A nanobody directed at a helix-turn-helix transcriptional regulator from Eubacteriales faces a small protein rich in both charged and hydrophobic side chains. It must bury enough nonpolar surface to hold on, while finding partners for the polar groups that it takes out of water.

Target sequence: MIQKNKLAAYRKLYELNQEDVAKMLNMSKTSYSYKETGKQEFRLNEAKMLADYFGTTIDEIFFNNSVNIKMTKIV

Starting nanobody: QVQLQESGGGLVQAGGSLRLSCAASGTISKFHRMGWYRQAPGKERELVAGIIINGSTNYADSVKSRFTISRDNAKNTVYLQMNSLKPEDTAVYYCAAIQPGPNPKAYWGQGTQVTVSS

This is the structural model for those sequences.
Amino acid sequence: MIQKNKLAAYRKLYELNQEDVAKMLNMSKTSYSYKETGKQEFRLNEAKMLADYFGTTIDEIFFNNSVNIKMTKIV
Amino acid sequence: QVQLQESGGGLVQAGGSLRLSCAASGTISKFHRMGWYRQAPGKERELVAGIIINGSTNYADSVKSRFTISRDNAKNTVYLQMNSLKPEDTAVYYCAAIQPGPNPKAYWGQGTQVTVSS
Repeated sequence: MIQKNKLAAYRKLYELNQEDVAKMLNMSKTSYSYKETGKQEFRLNEAKMLADYFGTTIDEIFFNNSVNIKMTKIV
Repeated sequence: QVQLQESGGGLVQAGGSLRLSCAASGTISKFHRMGWYRQAPGKERELVAGIIINGSTNYADSVKSRFTISRDNAKNTVYLQMNSLKPEDTAVYYCAAIQPGPNPKAYWGQGTQVTVSS
């Protein structure tokens, strides 16, 4: 399973339903719903399109949860 | 404080045209996305058209080819040209603008009534 993302929050801020976003990505509502909920991964181009649409970055949507970064392990 | 002011609504006969304008004012002058939404009586608010700062647009299927969204970044203004209007286009039309970032915020106008008579 993929880490949670901020897509539902961004989508609701824009008052869009899942179908609206699915159309933007040229995919079915069902496919979008699976990806938004983390049951399936987004392709890189899809993630880029979402970041551009919401005016943010892939990192912000998918990876930025105010991570505490003091723990680094050298291999 | 950000304010969005819609104008250009009114009563028009079917087949007619209207042009809506939405001007943004306040201390925040750059919006990533601006858009138009509408709400007809007894229905949920729906997306009509959106435009992002790079000029990319998206439209609801019900208005595609009849409506055109555009923006003037120098004036912080977004427009909706509505042609070939139908009675089913009757709704309150709302302007919205999104300031991006880690704490994004949406701003909404008061709405302007569009009434299309048959």

All structures and effects on binding described here are computed, reflecting a prediction model's assessment of each interface, and none is measured. Numbering is sequential along each chain, without an antibody numbering scheme. Changes are always in the binder, and each design is made from and compared with the running best, initially the starting nanobody.

## Design 1

G101V, P102L and P104A place aliphatic side chains in CDR3. The original contacts are unknown, since the starting nanobody has no reliably modelled position on the target. Predicted binding is reduced. The variant is no easier to place, so contacts offer no explanation.

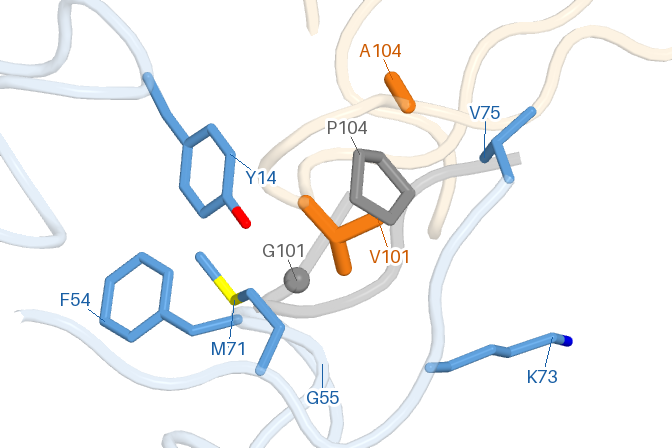
P104A and G101V near target Y14, F54, G55 and M71, with the old binder laid onto the new pose (old side chains gray, new ones orange, target residues blue). These views use one predicted model apiece and draw its polar contacts as dashes; the discussion ignores those that don't recur across predictions.

## Design 2

R33G removes a long cationic side chain from CDR1, and Y59L replaces a ring in CDR2; neither old residue has assignable contacts. Computed binding goes down. The binding mode remains undefined, and the starting nanobody is kept.

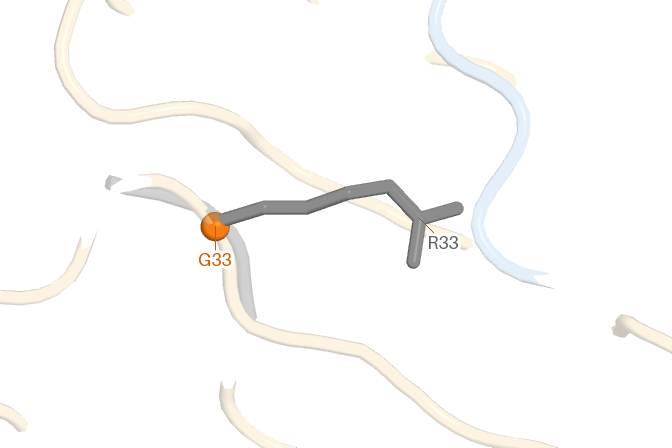
R33G, with the old binder laid onto the new pose and no target residue close enough to draw.

## Design 3

P100G and P102D replace two CDR3 prolines, again without known contacts. Predicted binding is improved, and this becomes the running best. A defined complex now appears: G100 grazes target G55, while D102 hydrogen-bonds to target T56 and rests against E60, despite their shared negative charge. Greater backbone freedom may let the loop settle here, although the two changes cannot be separated.

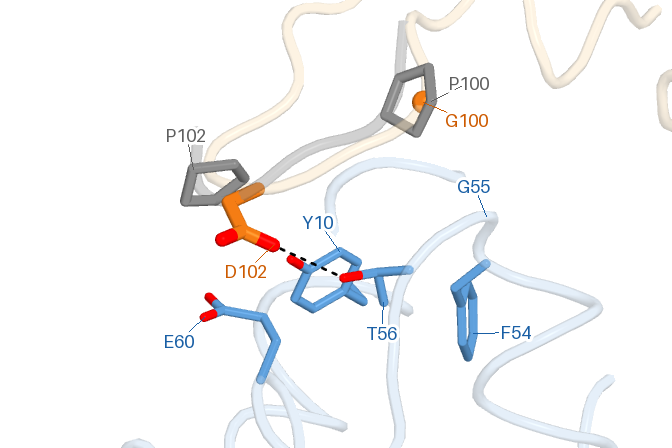
P102D and P100G with target Y10, F54, G55, T56 and E60.

## Design 4

N58M alters a CDR2 asparagine that makes only glancing contact with target L16 and Y53. The predicted effect is positive, and the change is carried forward. M58 lies against target L16, D20, M24 and Y53, where its flexible nonpolar chain probably covers more of a largely hydrophobic patch. The gain comes even though binder D102 loses its hydrogen bond to target T56.

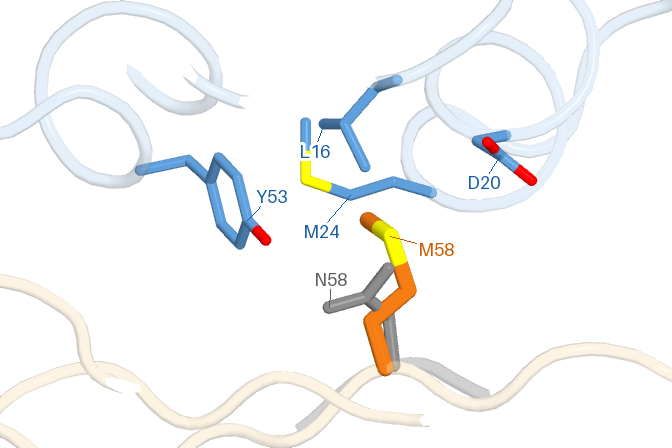
N58M with target L16, D20, M24 and Y53.

## Design 5

G101P and D102F both fall in CDR3. G101 forms a main-chain hydrogen bond with target G55, and D102 sits against target E60. The design scores below the running best. The nanobody docks differently, with both new residues on target M24. Proline lacks an amide hydrogen and restricts the backbone, which could disrupt the pairing with G55, but the bulky phenylalanine may also contribute.

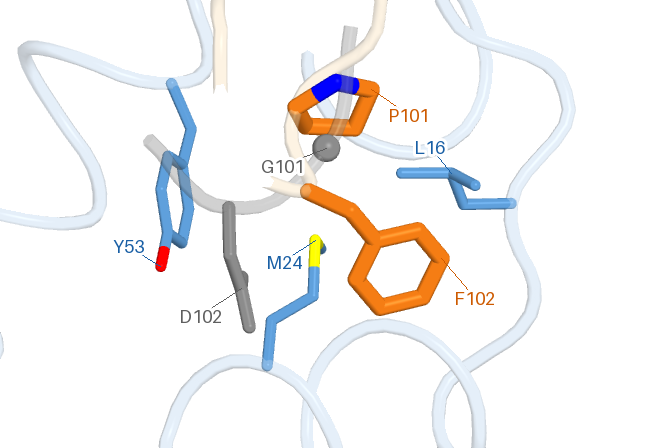
G101P and D102F with target L16, M24 and Y53, the old binder laid onto the new pose.

## Design 6

H32V, M58F and K105L span all three CDRs. H32 hydrogen-bonds to the backbone of target D52, Y53 and G55 and lies against the latter two. M58 covers the patch around target M24, and K105 has no persistent partner. The combination is predicted to destabilize the complex severely, and no reliable docking remains. Valine cannot supply the histidine's side-chain hydrogen bonds, which is one plausible cause among the three changes.

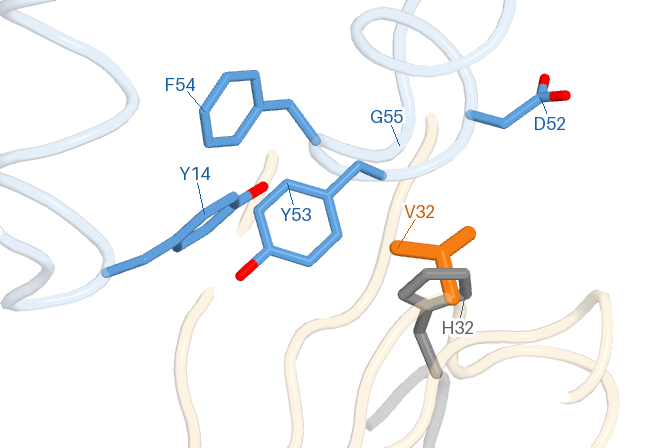
H32V with target Y14, D52, Y53, F54 and G55.

## Design 7

M58N restores the original asparagine in place of the methionine touching target L16, D20, M24 and Y53, and D102L replaces the aspartate beside target E60. Computed binding goes down sharply, and the model can no longer place the nanobody. The sequence differs from design 3, which does dock, only at position 102. Leucine therefore seems poorly suited to this polar spot, even though it removes a charge repulsion.

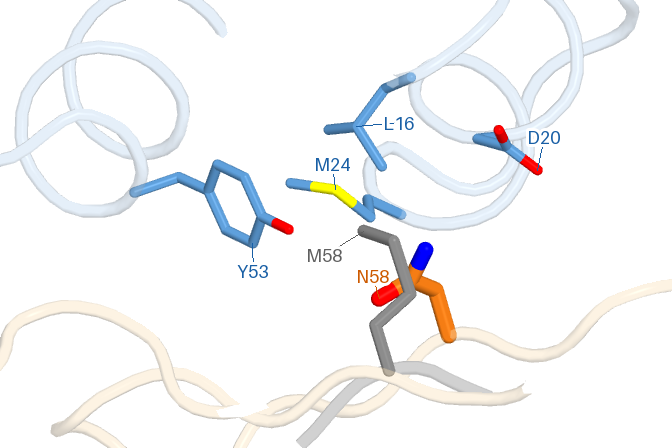
M58N with target L16, D20, M24 and Y53.

## Design 8

H32N shortens the residue bonded to the backbone of target D52, Y53 and G55, while A106R replaces a CDR3 alanine resting on target L13. The predicted effect is strongly negative, with no dependable binding mode. Asparagine can form hydrogen bonds but may lack the reach and flat surface of histidine. Equally, arginine may be too large and too polar to sit against a leucine.

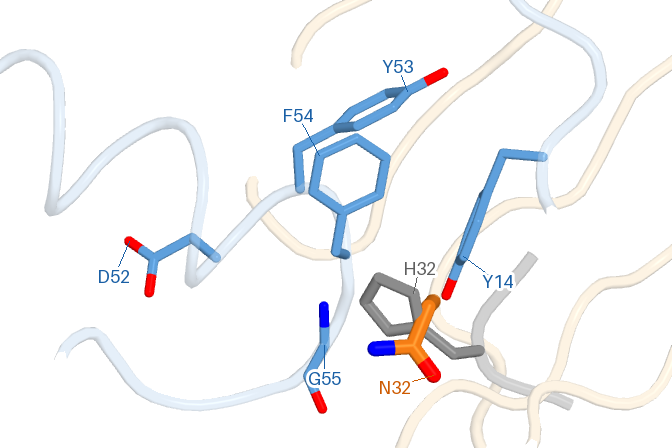
H32N with target Y14, D52, Y53, F54 and G55.

## Design 9

A106I alone enlarges the side chain that contacts target L13, keeping it nonpolar. Predicted binding is greatly reduced, and the complex loses its defined arrangement. Size or shape is the likely problem: a methyl group seems to fit where neither branched isoleucine nor, perhaps, arginine can. Design 4 remains the running best.

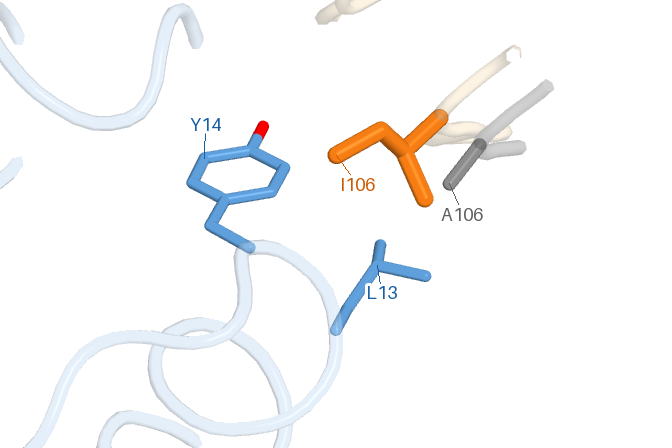
A106I with target L13 and Y14.

## Design 10

R33F is paired with M58N. R33 lies against target Y14 and hydrogen-bonds to its backbone and to target Y53; M58 occupies the patch formed by target L16, D20, M24 and Y53. The design scores far above the running best and replaces it.

F33 contacts both tyrosines, N58 touches and hydrogen-bonds to target Y53, and binder D61 now reaches target K23. This sequence is design 3 plus R33F, so its advantage over that design belongs to the phenylalanine. A nonpolar ring probably suits the tyrosine pair better than arginine, whose charge is costly to bury.

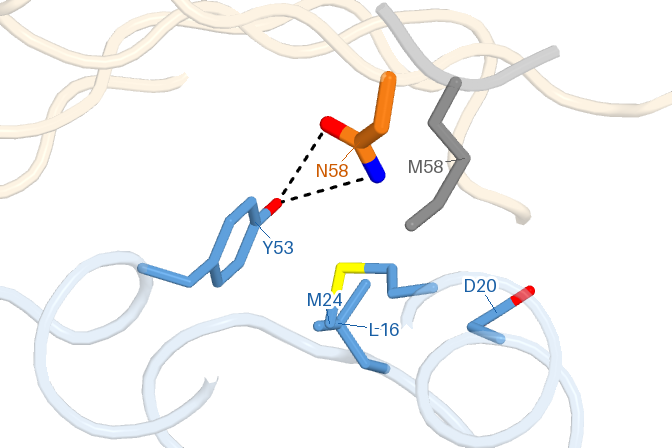
M58N with target L16, D20, M24 and Y53.

## Design 11

H32T and G100I introduce two β-branched residues. H32 retains its bonds to the backbone of target D52, Y53 and G55 and also touches target M71, which G100 only brushes. Computed binding goes down steeply, leaving no trustworthy placement. Threonine may be too short to keep those bonds, and isoleucine may restrict a loop that benefits from glycine.

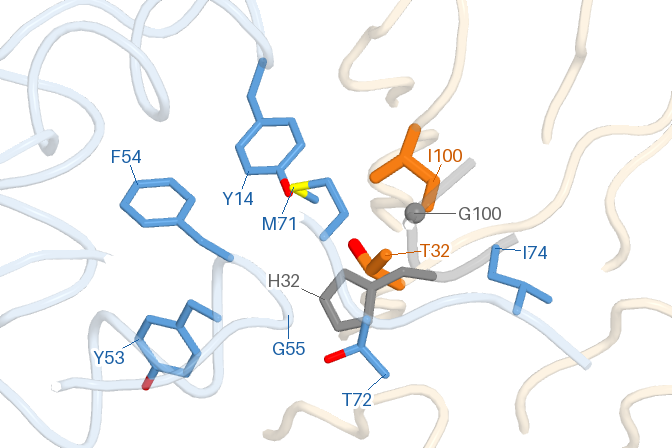
H32T and G100I with target Y14, Y53, F54, G55, M71, T72 and I74.

## Design 12

I52V removes a single carbon from the CDR2 residue that rests on target Y53. The predicted effect is large and negative. V52 still touches Y53, so the contacts do not account for the size of the loss. The shorter side chain may cover the ring less completely.

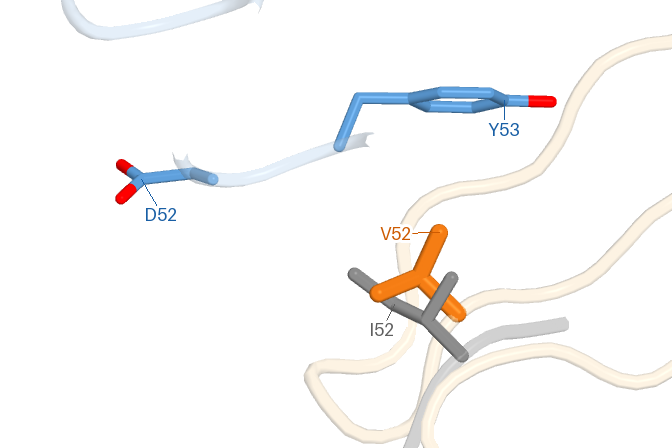
I52V with target D52 and Y53.

## Design 13

I52L, Q99E and D102P come together, the last restoring the original proline. Beforehand, I52 contacts target Y53, Q99 grazes target M71, and D102 lies against target K70. The set is predicted to stabilize the complex, and all three changes are kept.

L52 stays on Y53, E99 has no lasting partner, and P102 just brushes target E60. Binder H32 gains contact with target F54, while binder Y37 and D61 lose their packing on target E15 and K23, respectively. Leucine may fit the tyrosine better, or proline may brace the loop and remove an acid near E60; no single change can be credited.

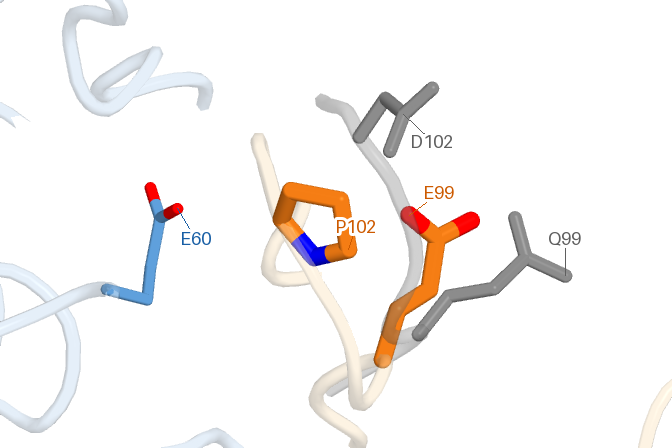
D102P and Q99E with target E60, the old binder laid onto the new pose.

## Design 14

I98S, P104Y and Y107I alter CDR3. I98 lies on target L13 and Y14, P104 lies on target Y10 and L13, and Y107 has no consistent contact. The design scores far below the running best and cannot be docked reliably. Serine probably gives up nonpolar contact and tyrosine may crowd the proline's space, so either could disturb the cluster around L13.

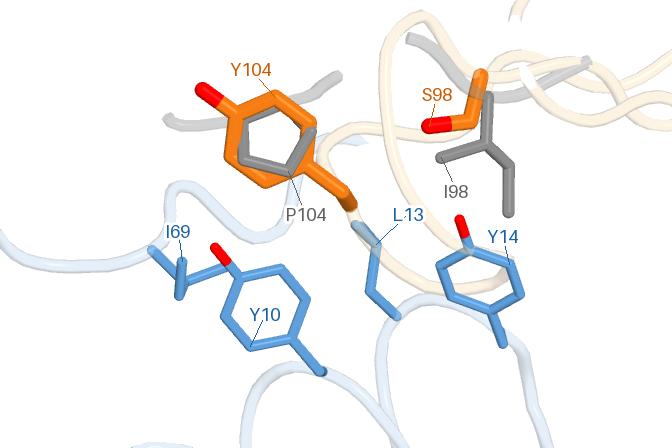
P104Y and I98S with target Y10, L13, Y14 and I69, the variant laid onto the earlier design's pose.

## Design 15

F33W enlarges the ring that rests on target Y14, and Y107A trims a residue with no stable partner. Predicted binding is markedly reduced, and the binding mode becomes uncertain. The indole may be too large for the site, although Y107 could matter indirectly by supporting the loop.

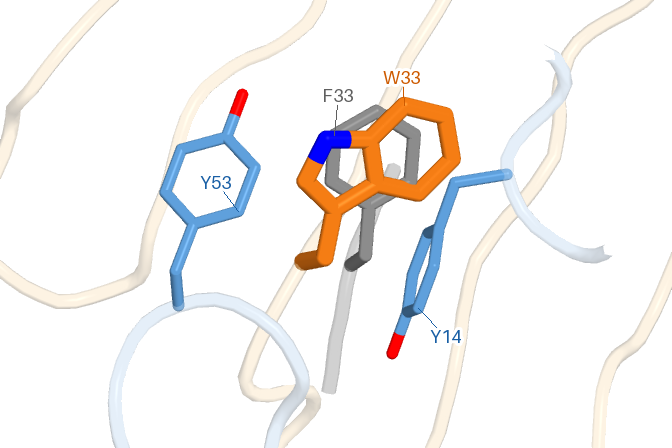
F33W with target Y14 and Y53.

## Design 16

F33Y adds a hydroxyl to the ring on target Y14, while Y107E puts an acid at a position without regular target contact. Computed binding goes down. Y33 keeps its contact with Y14, and E107 finds no partner. Binder Y37 regains target E15, but H32 loses target F54. The hydroxyl may be unwelcome in a close-fitting space, though its effect is not isolated.

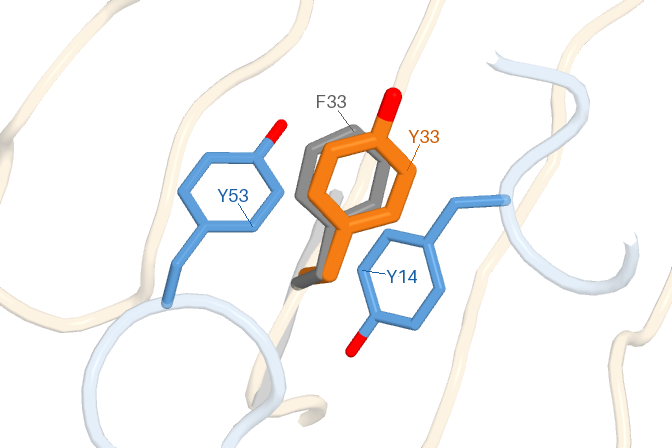
F33Y with target Y14 and Y53.

## Design 17

F33E and A106R put charges in place of the nonpolar side chains touching target Y14 and L13, respectively. The pair is predicted to destabilize the complex greatly, and no defined docking survives. Either charge could be expensive to remove from water, and the arginine also enlarges a position already sensitive to bulk.

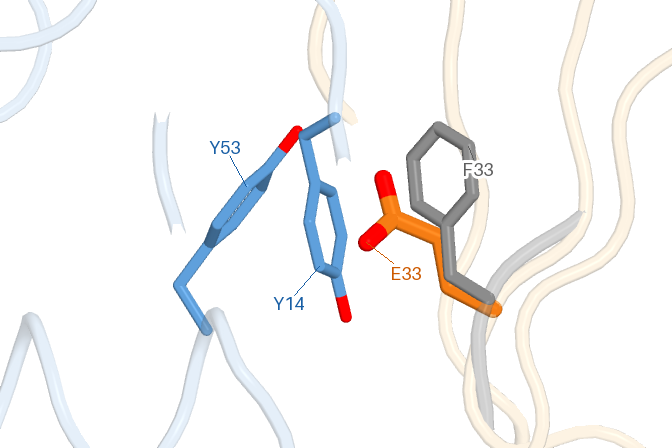
F33E with target Y14 and Y53, the variant laid onto the earlier design's pose.

## Design 18

F33V replaces the ring on target Y14 with a small aliphatic group, and P102N replaces the proline that skims target E60. The predicted effect is strongly negative. V33 still touches Y14, and N102 lies against E60 and hydrogen-bonds to target T56. The added bond evidently does not compensate, perhaps for lost aromatic surface or lost loop rigidity.

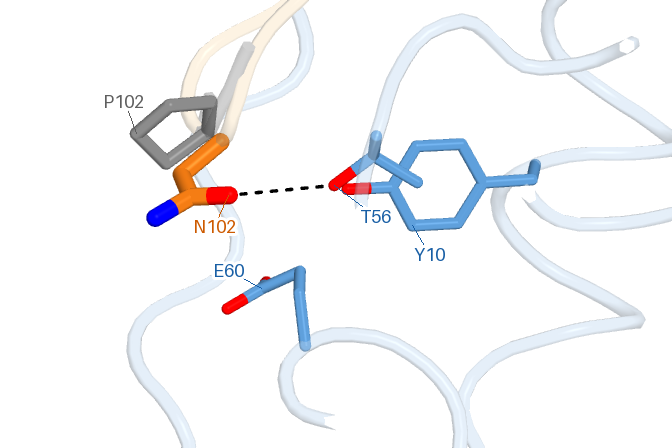
P102N with target Y10, T56 and E60.

## Design 19

L52M changes the residue on target Y53, and P102Y changes the one at the edge of target E60. The design scores far below the running best. M52 contacts Y53 and Y102 contacts E60, but binder H32 loses its hydrogen bond to the backbone of target D52. Either change might shift the binder enough to weaken this anchor.

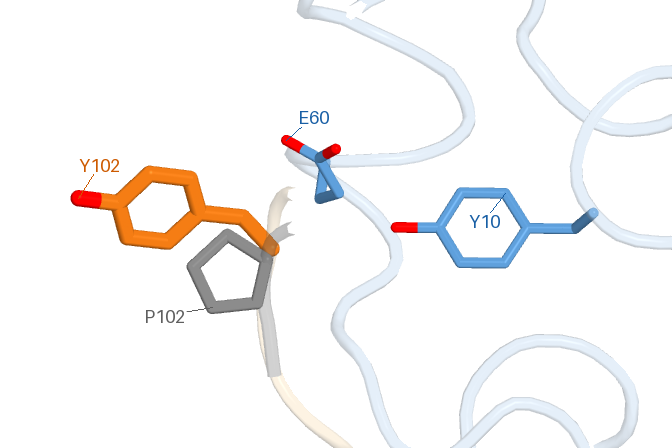
P102Y with target Y10 and E60.

## What the target wants

Design 13 is the best overall. It carries R33F, I52L, Q99E and P100G, has a confidently modelled interface, and scores far above the starting nanobody.

Final sequence: QVQLQESGGGLVQAGGSLRLSCAASGTISKFHFMGWYRQAPGKERELVAGILINGSTNYADSVKSRFTISRDNAKNTVYLQMNSLKPEDTAVYYCAAIEGGPNPKAYWGQGTQVTVSS

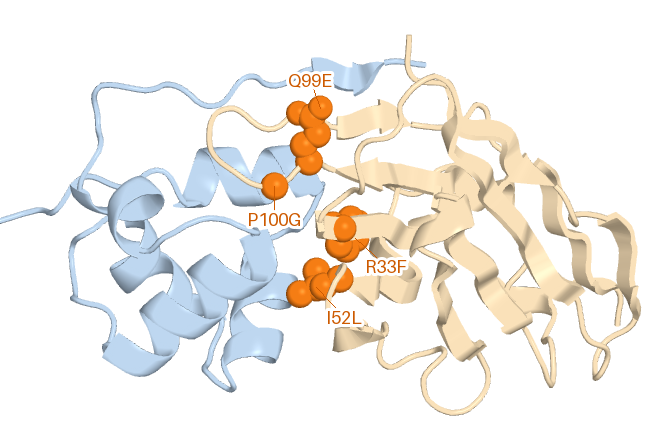
The whole final complex, with the target pale blue, the binder pale orange and side chains that differ from the start as orange spheres.

The predictions favor close nonpolar contact with target Y10, L13, Y14 and Y53. In the binder, this means phenylalanine at 33 against Y14, leucine or isoleucine at 52 against Y53, and compact I98, P104 and A106 around L13. The preferences for F33 over arginine, I52 over valine and A106 over isoleucine are the most directly supported.

Polar anchoring comes from binder H32, bonded to the backbone of target D52, Y53 and G55, and from the main chain of G101, paired with target G55. Every design replacing either fares worse, though always with other changes present. The binder's framework completes the modelled interface through contacts not varied here: Y37 with target Y14, L47 with L16, W108 with E15, and salt bridges from R45 to E15 and from D61 to K23.

The predictions argue against added bulk at 106, a shorter side chain at 52, and large hydrophobic residues at 102. More tentatively, they disfavor any departure from phenylalanine at 33 or glycine at 100. At this site, modelled binding appears to depend more on side chains of the proper size and shape than on extra hydrophobicity or an additional hydrogen bond.